The target is Protein yippee-like, from Juglandaceae, and the binder is a 67-residue minibinder. Every structure, contact and outcome described here was computed by a structure prediction model; none was measured in an assay.

Target: MGRLYLIEYDQTPDKRFYLCRSCQTHIASAQDFLSSTLVNIFFEKVVNVVIDDPVHYWRDLKDRTVANVLCIKCNILLGRKYVEVEEPTLEIREGTIRMEQKKLLFWNGKVLVDELPIPQSEAFV

Starting binder: MIVSAKTFEEFRRKLRRLGVLDEERREELRRLQRMAEQLGIPVYPQAEIDEDGNVELMIVPTPEELQ

A model of the two together, with the target as the first chain:
């Protein structure tokens, strides 16, 4: 069978979850939330994604191995999964996922919202 | 240094006393508070302040034992 099976959260008033901004595939429950800044959100677990081959990199004098996390349906890059982390923290440790807020939509129990639109100063990266 | 508080009101007061609550930070806190209100789980605000005085604001889940 070659069918794509997606995990779906209940889109009800008592639930909160994140979706791919491009195709609205469900990505993560608010209950798996670890922390969030205005730009990044960290999850313990995500669904309906593809994990690419891990790549080593060096940051702040620490070795890390990360893998790109893509939406399984539309293949946009959503974030990165930490595969190996030297000197882990609460949110940056093996198995956690960092995603960009601008790549996601949020079900707030009533409507889909752009969780935190970037101020006009984000016009160029 | 790490700064946190149980409420956003207390958190603003702490940041003001530390001299790091300028207009940009107040706007960021308003946006973070809106996010926290929509999230549907208990969270608290936290800041990381580095040696140069740079401030990174975030929200973090409240542990069950503190709810």
């Amino acid at each position: 069978m070659g069918r794509l099976y997606l995990i779906e959260y209940d889109q009800t008033p008592d639930k909160r979850f994140y979706l791919c901004r491009s195709c609205q595939t469900h990505i993560a429950s608010a209950q798996d939330f670890l922390s969030s800044t205005l730009v990044n959100i960290f999850f313990e677990k995500v669904v309906n994604v593809v994990i690419d081959d891990p790549v080593h990199y060096w940051r702040d004098l620490k070795d890390r191995t990360v893998a790109n996390v893509l939406c399984i349906k539309c293949n946009i890059l959503l974030g990165r999964k930490y595969v190996e982390v030297e000197e882990p923290t609460l949110e940056i440790r093996e198995g956690t996922i960092r995603m960009e807020q601008k790549k996601l939509l949020f079900w707030n129990g009533k409507v889909l919202v752009d969780e935190l639109p970037i101020p006009q100063s984000e016009a160029f990266v | 240094m790490i700064v946190s508080a149980k409420t956003f009101e207390e958190f603003r007061r702490k940041l003001r006393r530390l001299g790091v609550l300028d207009e940009e930070r107040r706007e960021e806190l308003r946006r973070l508070q809106r996010m926290a209100e929509q999230l549907g789980i208990p969270v608290y605000p936290q800041a990381e302040i580095d040696e140069d005085g740079n401030v990174e604001l975030m929200i973090v889940p409240t542990p069950e034992e503190l709810q």

Trial 1 combined L32F/V43F. In the starting design, L32 sat on the binder's second helix and packed against the target's T37 and L38, while V43, in the loop after that helix, only grazed the target's F33. The double mutant was predicted to bind far worse, so the starting design remained the incumbent. The model could no longer place either phenylalanine with confidence. Both rings are bulkier than the side chains they replaced and may not have fitted, but the pair can't be split to say which mattered.

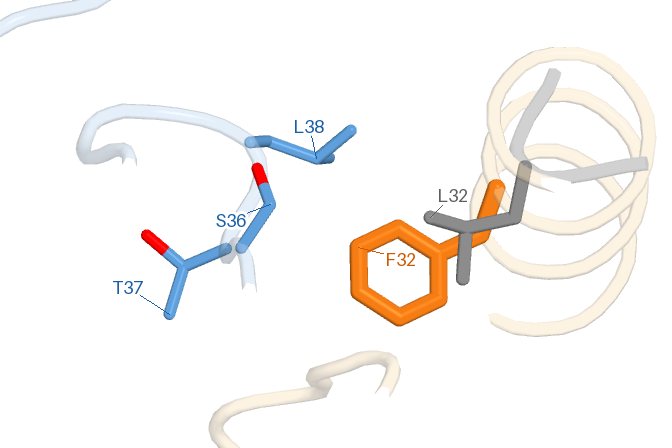
L32F, with the new side chain in orange, the old one in gray and the target's S36, T37 and L38 in blue. Dashes in these pictures mark polar contacts in a single prediction; a bond that most other predictions lack is treated as absent in the text.

Trial 2 was a single mutation, S4Y, on the binder's first strand, where S4 had no steady contact with the target. The predicted effect was neutral, and the incumbent stayed. Y4 found no steady contact either, which fits a position facing away from the interface: even a large aromatic ring there had nothing on the target to work with.

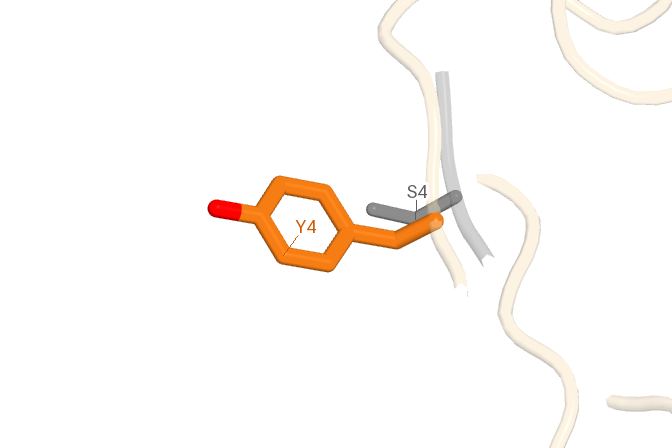
S4Y, with no target residue close enough to be drawn.

Trial 3 paired E28M/M35I, both on helix 2. E28 lay against the target's L38, and M35 lightly touched S36, T37, Q101 and L116. By the model, this version was less likely to bind, and the incumbent was kept. M28 still packed on L38, while I35 made only light contact with L38, Q101 and E115. Nearby, the binder's R31 traded P119 for I118. Isoleucine is shorter and stiffer than methionine and may reach less well from position 35, though E28M could also have contributed.

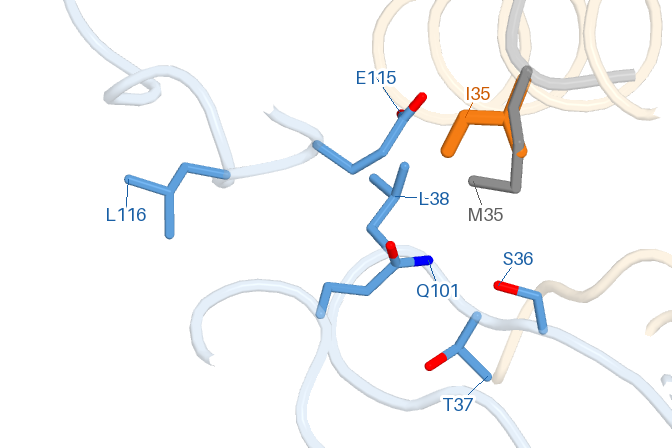
M35I, with the target's S36, T37, L38, Q101, E115 and L116.

Trial 4 joined L32V/P61L. L32 again started out against T37 and L38; P61, in the loop after the binder's third strand, packed on the target's F33 and L34. The pair was expected to hurt binding badly, and the incumbent did not change. Neither new residue had a confidently predicted position. Valine is smaller than leucine and would fill less of the space beside T37 and L38, a possible cause, but P61L is equally open to suspicion.

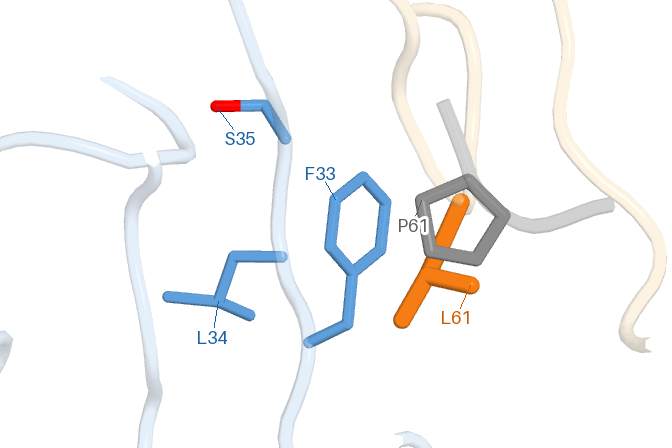
P61L, with the target's F33, L34 and S35.

Trial 5 changed two neighbors on strand 3, M58Y/I59H. M58 packed on the target's T37. I59 packed on F33 and S36, and its backbone hydrogen-bonded to the backbone of S36. The predicted effect was strongly negative, leaving the incumbent in place, and the placement of both new side chains was uncertain. Histidine is more polar than isoleucine and probably a poorer partner for the ring of F33, although M58Y may share the blame.

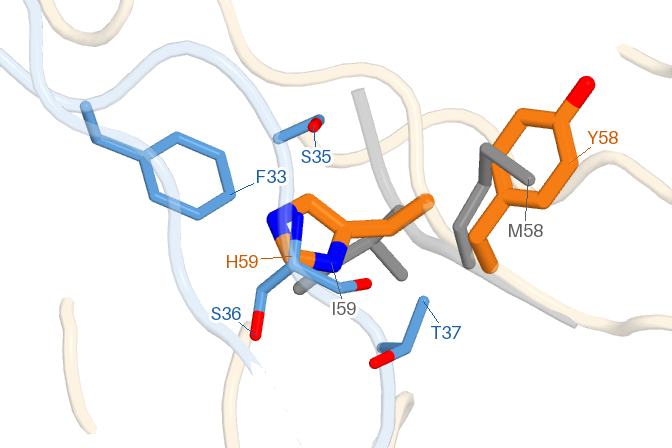
M58Y and I59H, laid onto the earlier design's pose, with the target's F33, S35, S36 and T37.

Trial 6 put M35G/Q38R on helix 2. M35 made its light contacts with S36, T37, Q101 and L116, while Q38 packed on the target's N108 and used its backbone to hydrogen-bond with R16. This mutant was predicted to bind far worse, and the incumbent held. G35 brushed only L116 and P117; R38 made slight contact with F106 and P117 and no longer had the bond to R16. Glycine offers no side chain and tends to loosen helices, which may be part of the reason, but Q38R was changed at the same time.

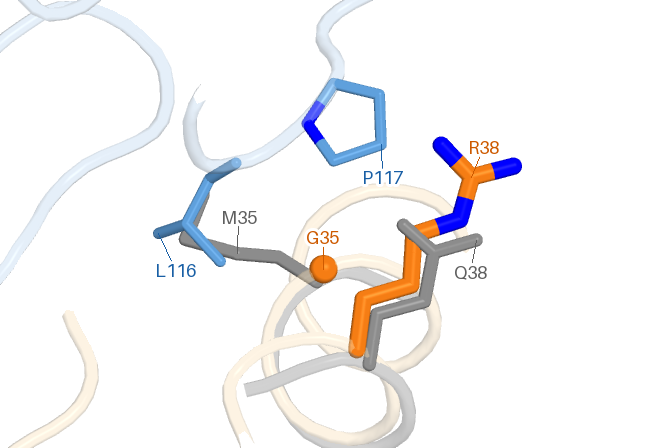
M35G and Q38R, with the old binder laid onto the new pose and the target's L116 and P117.

Trial 7 tested R31M alone. R31, on helix 2, packed on the target's L38 and P119. The model expected practically no difference, so the incumbent carried on. M31 kept both contacts and added P117. The long, greasy part of arginine's side chain resembles methionine, so the positive charge was probably doing little here.

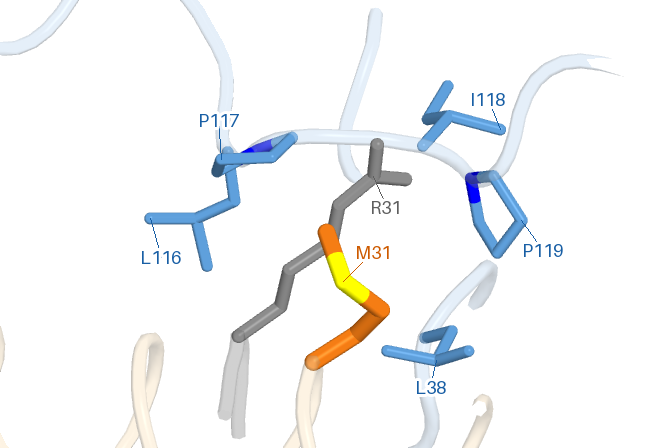
R31M, with the target's L38, L116, P117, I118 and P119.

Trial 8 brought E28M back, this time with I41F. E28 packed on L38, and I41, in the loop after helix 2, just touched the target's A30 and F33. The combination was predicted to boost binding, and it became the new incumbent. M28 stayed against L38, F41 packed firmly on A30 and F33, and R31 let go of P119. An aromatic ring meeting F33 is a plausible source of the gain, but swapping an acid for a greasy side chain beside L38 is another, and the pair does not separate them.

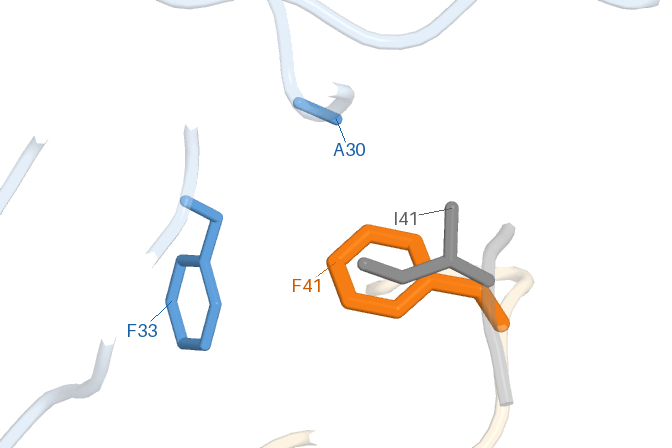
I41F, with the target's A30 and F33.

Trial 9 returned to position 31 with R31I. In the new incumbent, R31 packed on L38 alone. Predicted binding was about level, and the incumbent stayed. I31 also packed on L38. As with methionine, an uncharged, greasy side chain seemed able to stand in for arginine.

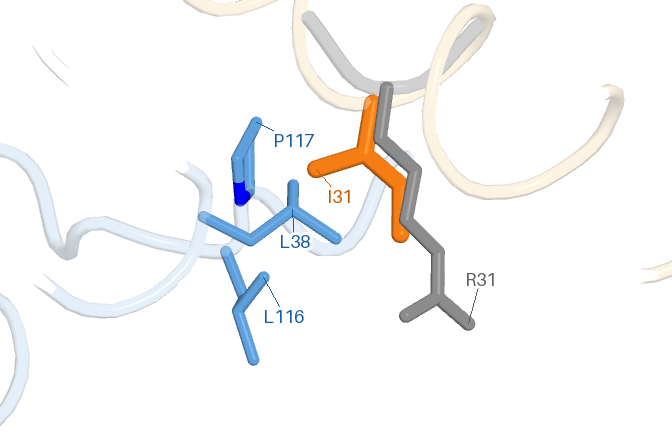
R31I, with the target's L38, L116 and P117.

Trial 10 combined R31E/L32I. R31 packed on L38, and L32 on T37 and L38. The mutant was much less likely to bind, by the model, and was not carried forward. E31 made only faint contact with L38 and P119, I32 kept both of its partners, and Q38 lost a hydrogen bond with the target's N108. Since neutral residues at 31 had been tolerated, the negative charge may be what hurt, but L32I prevents a firm reading.

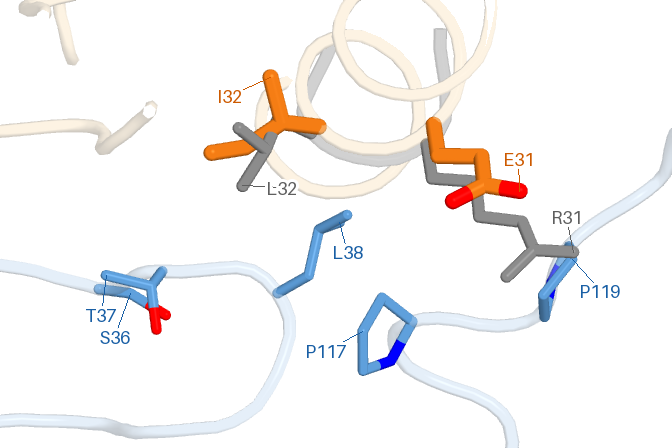
R31E and L32I, with the target's S36, T37, L38, P117 and P119.

Trial 11 joined M35F/E48R. M35 lightly touched S36, T37, L38 and Q101; E48, on strand 2, had no steady target contact. Together they were expected to diminish binding, and the incumbent was retained. This happened even though F35 packed on L38 and R48 formed a salt bridge with the target's E91. The contacts alone do not explain the loss; they show only that an added charge pair was not enough to bring a gain.

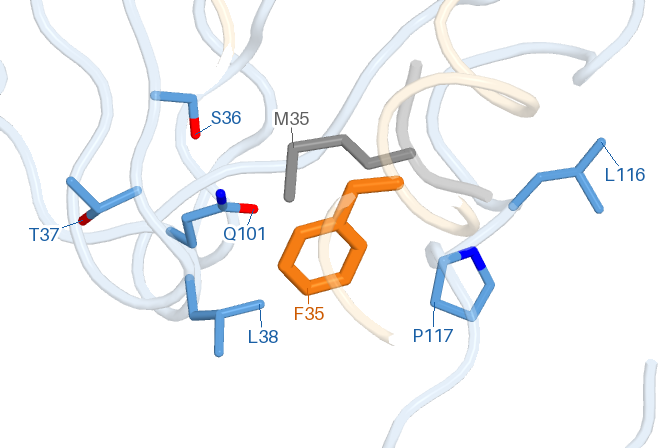
M35F, with the target's S36, T37, L38, Q101, L116 and P117.

Trial 12 introduced P61R/E64D near the end of the binder. P61 packed on F33 and L34, while E64 had no steady contact. Predicted binding improved, and this design became the incumbent. The side chain of R61 hydrogen-bonded to the backbone of the target's A30 and Q31, and its own backbone paired with that of L34. D64 grazed L90, and V43 now packed on F33. Arginine can donate several hydrogen bonds where proline's side chain can donate none, a likely advantage, though E64D came along with it.

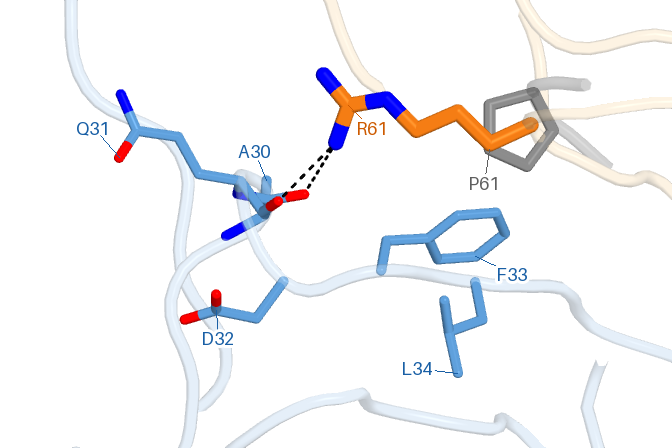
P61R, with the target's A30, Q31, D32, F33 and L34.

Trial 13 tried R31Q/Q38N. R31 packed on L38; Q38 packed on F106 and hydrogen-bonded with N108. The model saw no real change, and the incumbent was kept. Q31 moved onto P117, while N38 had only light contacts with F106, N108 and E115. Asparagine carries the same amide as glutamine on a shorter arm, which may explain the weaker touch; the prediction suggests that the pair as a whole was tolerated.

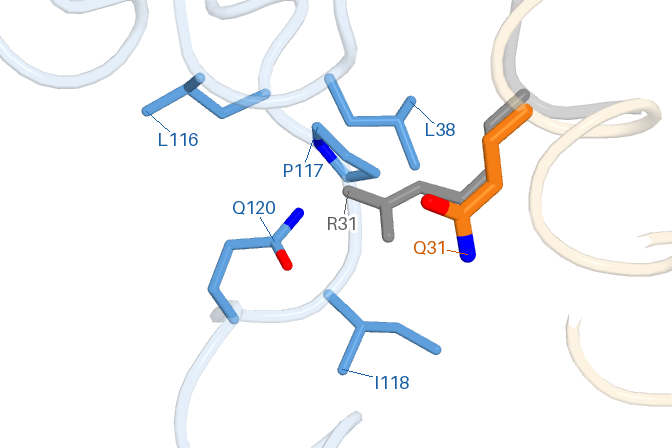
R31Q, with the target's L38, L116, P117, I118 and Q120.

Trial 14 paired L39Y/F41L. L39, on helix 2, packed on F33 and F106, and F41 on A30 and F33. The predicted effect was negative, so the incumbent stood. Y39 kept F33 and F106, added A30 and hydrogen-bonded to its backbone, but L41 merely skimmed A30. M35 gained L116, and Q38 lost F106. The lost packing of residue 41 on F33 may have outweighed the new hydrogen bond, although L39Y could be at fault as well.

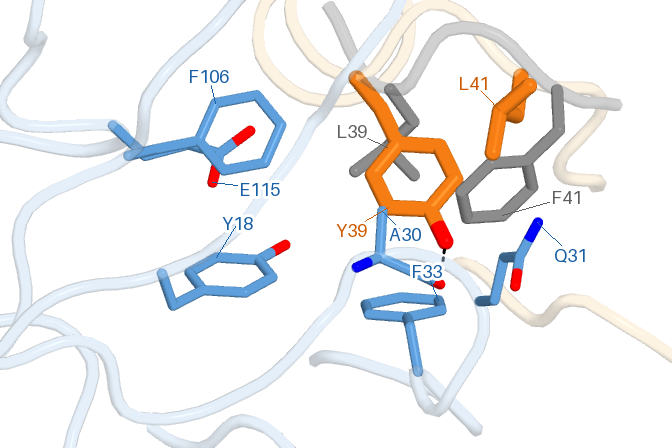
L39Y and F41L, with the target's Y18, A30, Q31, F33, F106 and E115.

Trial 15 combined R31Y/I59R. R31 packed on L38; I59 packed on F33 and S36, with its backbone bonded to that of S36. Binding was predicted to be far worse, and the incumbent remained. The binder shifted on the target. Y31 packed on L38 and I118, and R59 formed a salt bridge with E91, but the contacts of Q38 with F106, V43 with F33 and E56 with T37 all disappeared. A charged side chain is a poor substitute for a greasy one against F33, so I59R is a reasonable suspect, though not an isolated one.

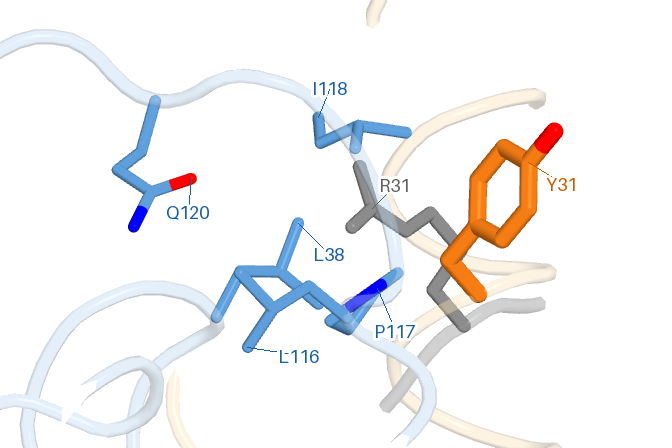
R31Y, with the target's L38, L116, P117, I118 and Q120.

Trial 16 was L57Q alone, on strand 3, where L57 lightly touched S36 and T37. This one mutation was expected to hurt binding severely, and the incumbent was unchanged. Q57 actually packed more closely on T37, but Q38 lost both F106 and N108, and E56 lost T37. Exchanging a greasy residue for a polar one may have disturbed more than its own contacts, which by themselves do not account for so large a drop.

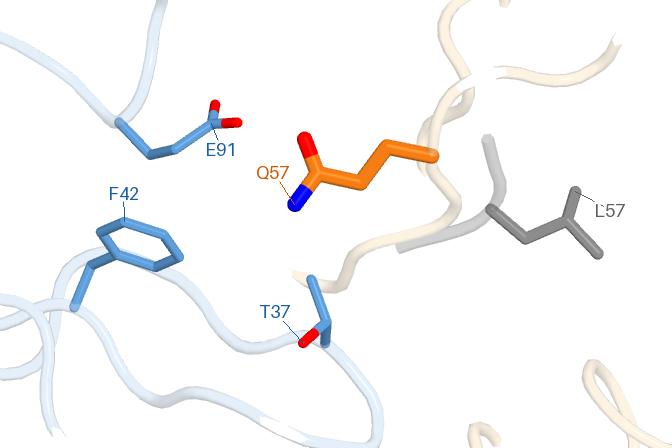
L57Q, with the old binder laid onto the new pose and the target's T37, F42 and E91.

Trial 17 was F41I alone, restoring the starting residue in a changed setting. F41 packed on A30 and F33. The mutant was predicted to bind better and became the incumbent. I41 kept F33 but gave up A30. Around it, Q38 packed on N108, L39 reached Y18 and R61 packed on L34, though R61 lost its hydrogen bond to A30. The smaller side chain may have let its neighbors settle closer.

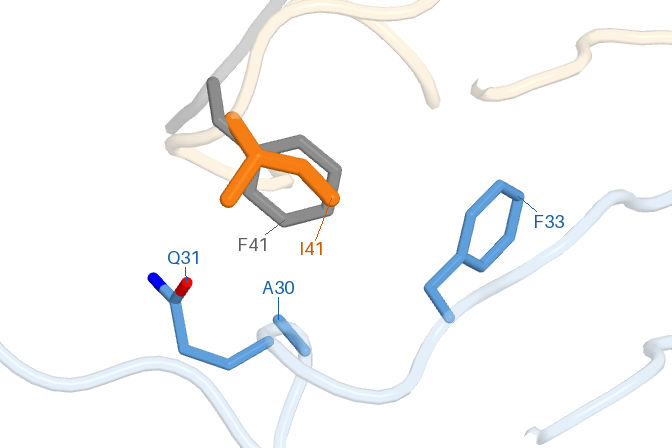
F41I, with the target's A30, Q31 and F33.

The design from trial 17 was the best overall, and it was predicted to bind far better than the starting one. It differs from the start by E28M, P61R and E64D.

Best design: MIVSAKTFEEFRRKLRRLGVLDEERREMLRRLQRMAEQLGIPVYPQAEIDEDGNVELMIVRTPDELQ

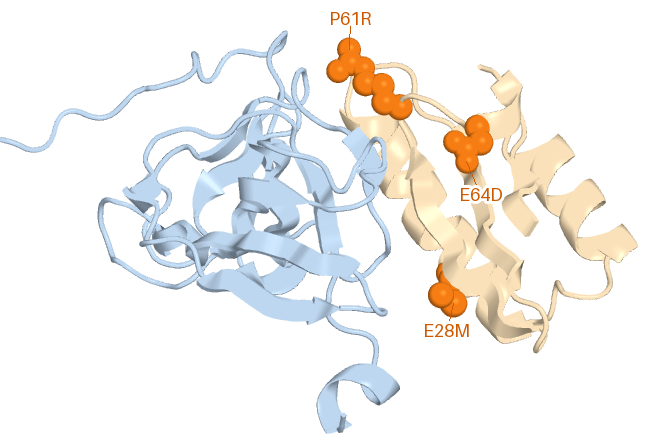
The whole complex, with the target in pale blue, the binder in pale orange and the side chains that differ from the start as orange spheres.

For this target, the predictions favor a greasy surface laid over F33, S36, T37 and L38, with a few polar contacts at its edges. Leucine looks preferable at 32, against T37 and L38: phenylalanine, valine and isoleucine all appeared in much weaker designs, though never alone. Isoleucine at 59 faces F33 and S36, and the pairs that put histidine or arginine there fared badly. Leucine at 57 has firmer support, because L57Q was tested by itself.

At 41, isoleucine was favored over phenylalanine in a direct comparison, so sheer bulk against F33 is not the goal. Leucine at 39, touching Y18, F33 and F106, and methionine at 35 are worth keeping, since their replacements appeared only in weaker pairs. At 61, arginine suits the exposed backbone around Q31, although its gain came together with E64D. Methionine at 28 belongs to the best design, but its own share is unresolved.

Position 31 is forgiving: methionine and isoleucine each matched arginine, while glutamate is best avoided, with the caution that it was tried only beside L32I. Glutamine at 38 bonds with R16 and N108; asparagine was tolerated in a pair, whereas arginine appeared in a much weaker one. Lastly, new salt bridges to E91 accompanied weaker predictions both times, so the model gives no reason to trade greasy contacts for charge there.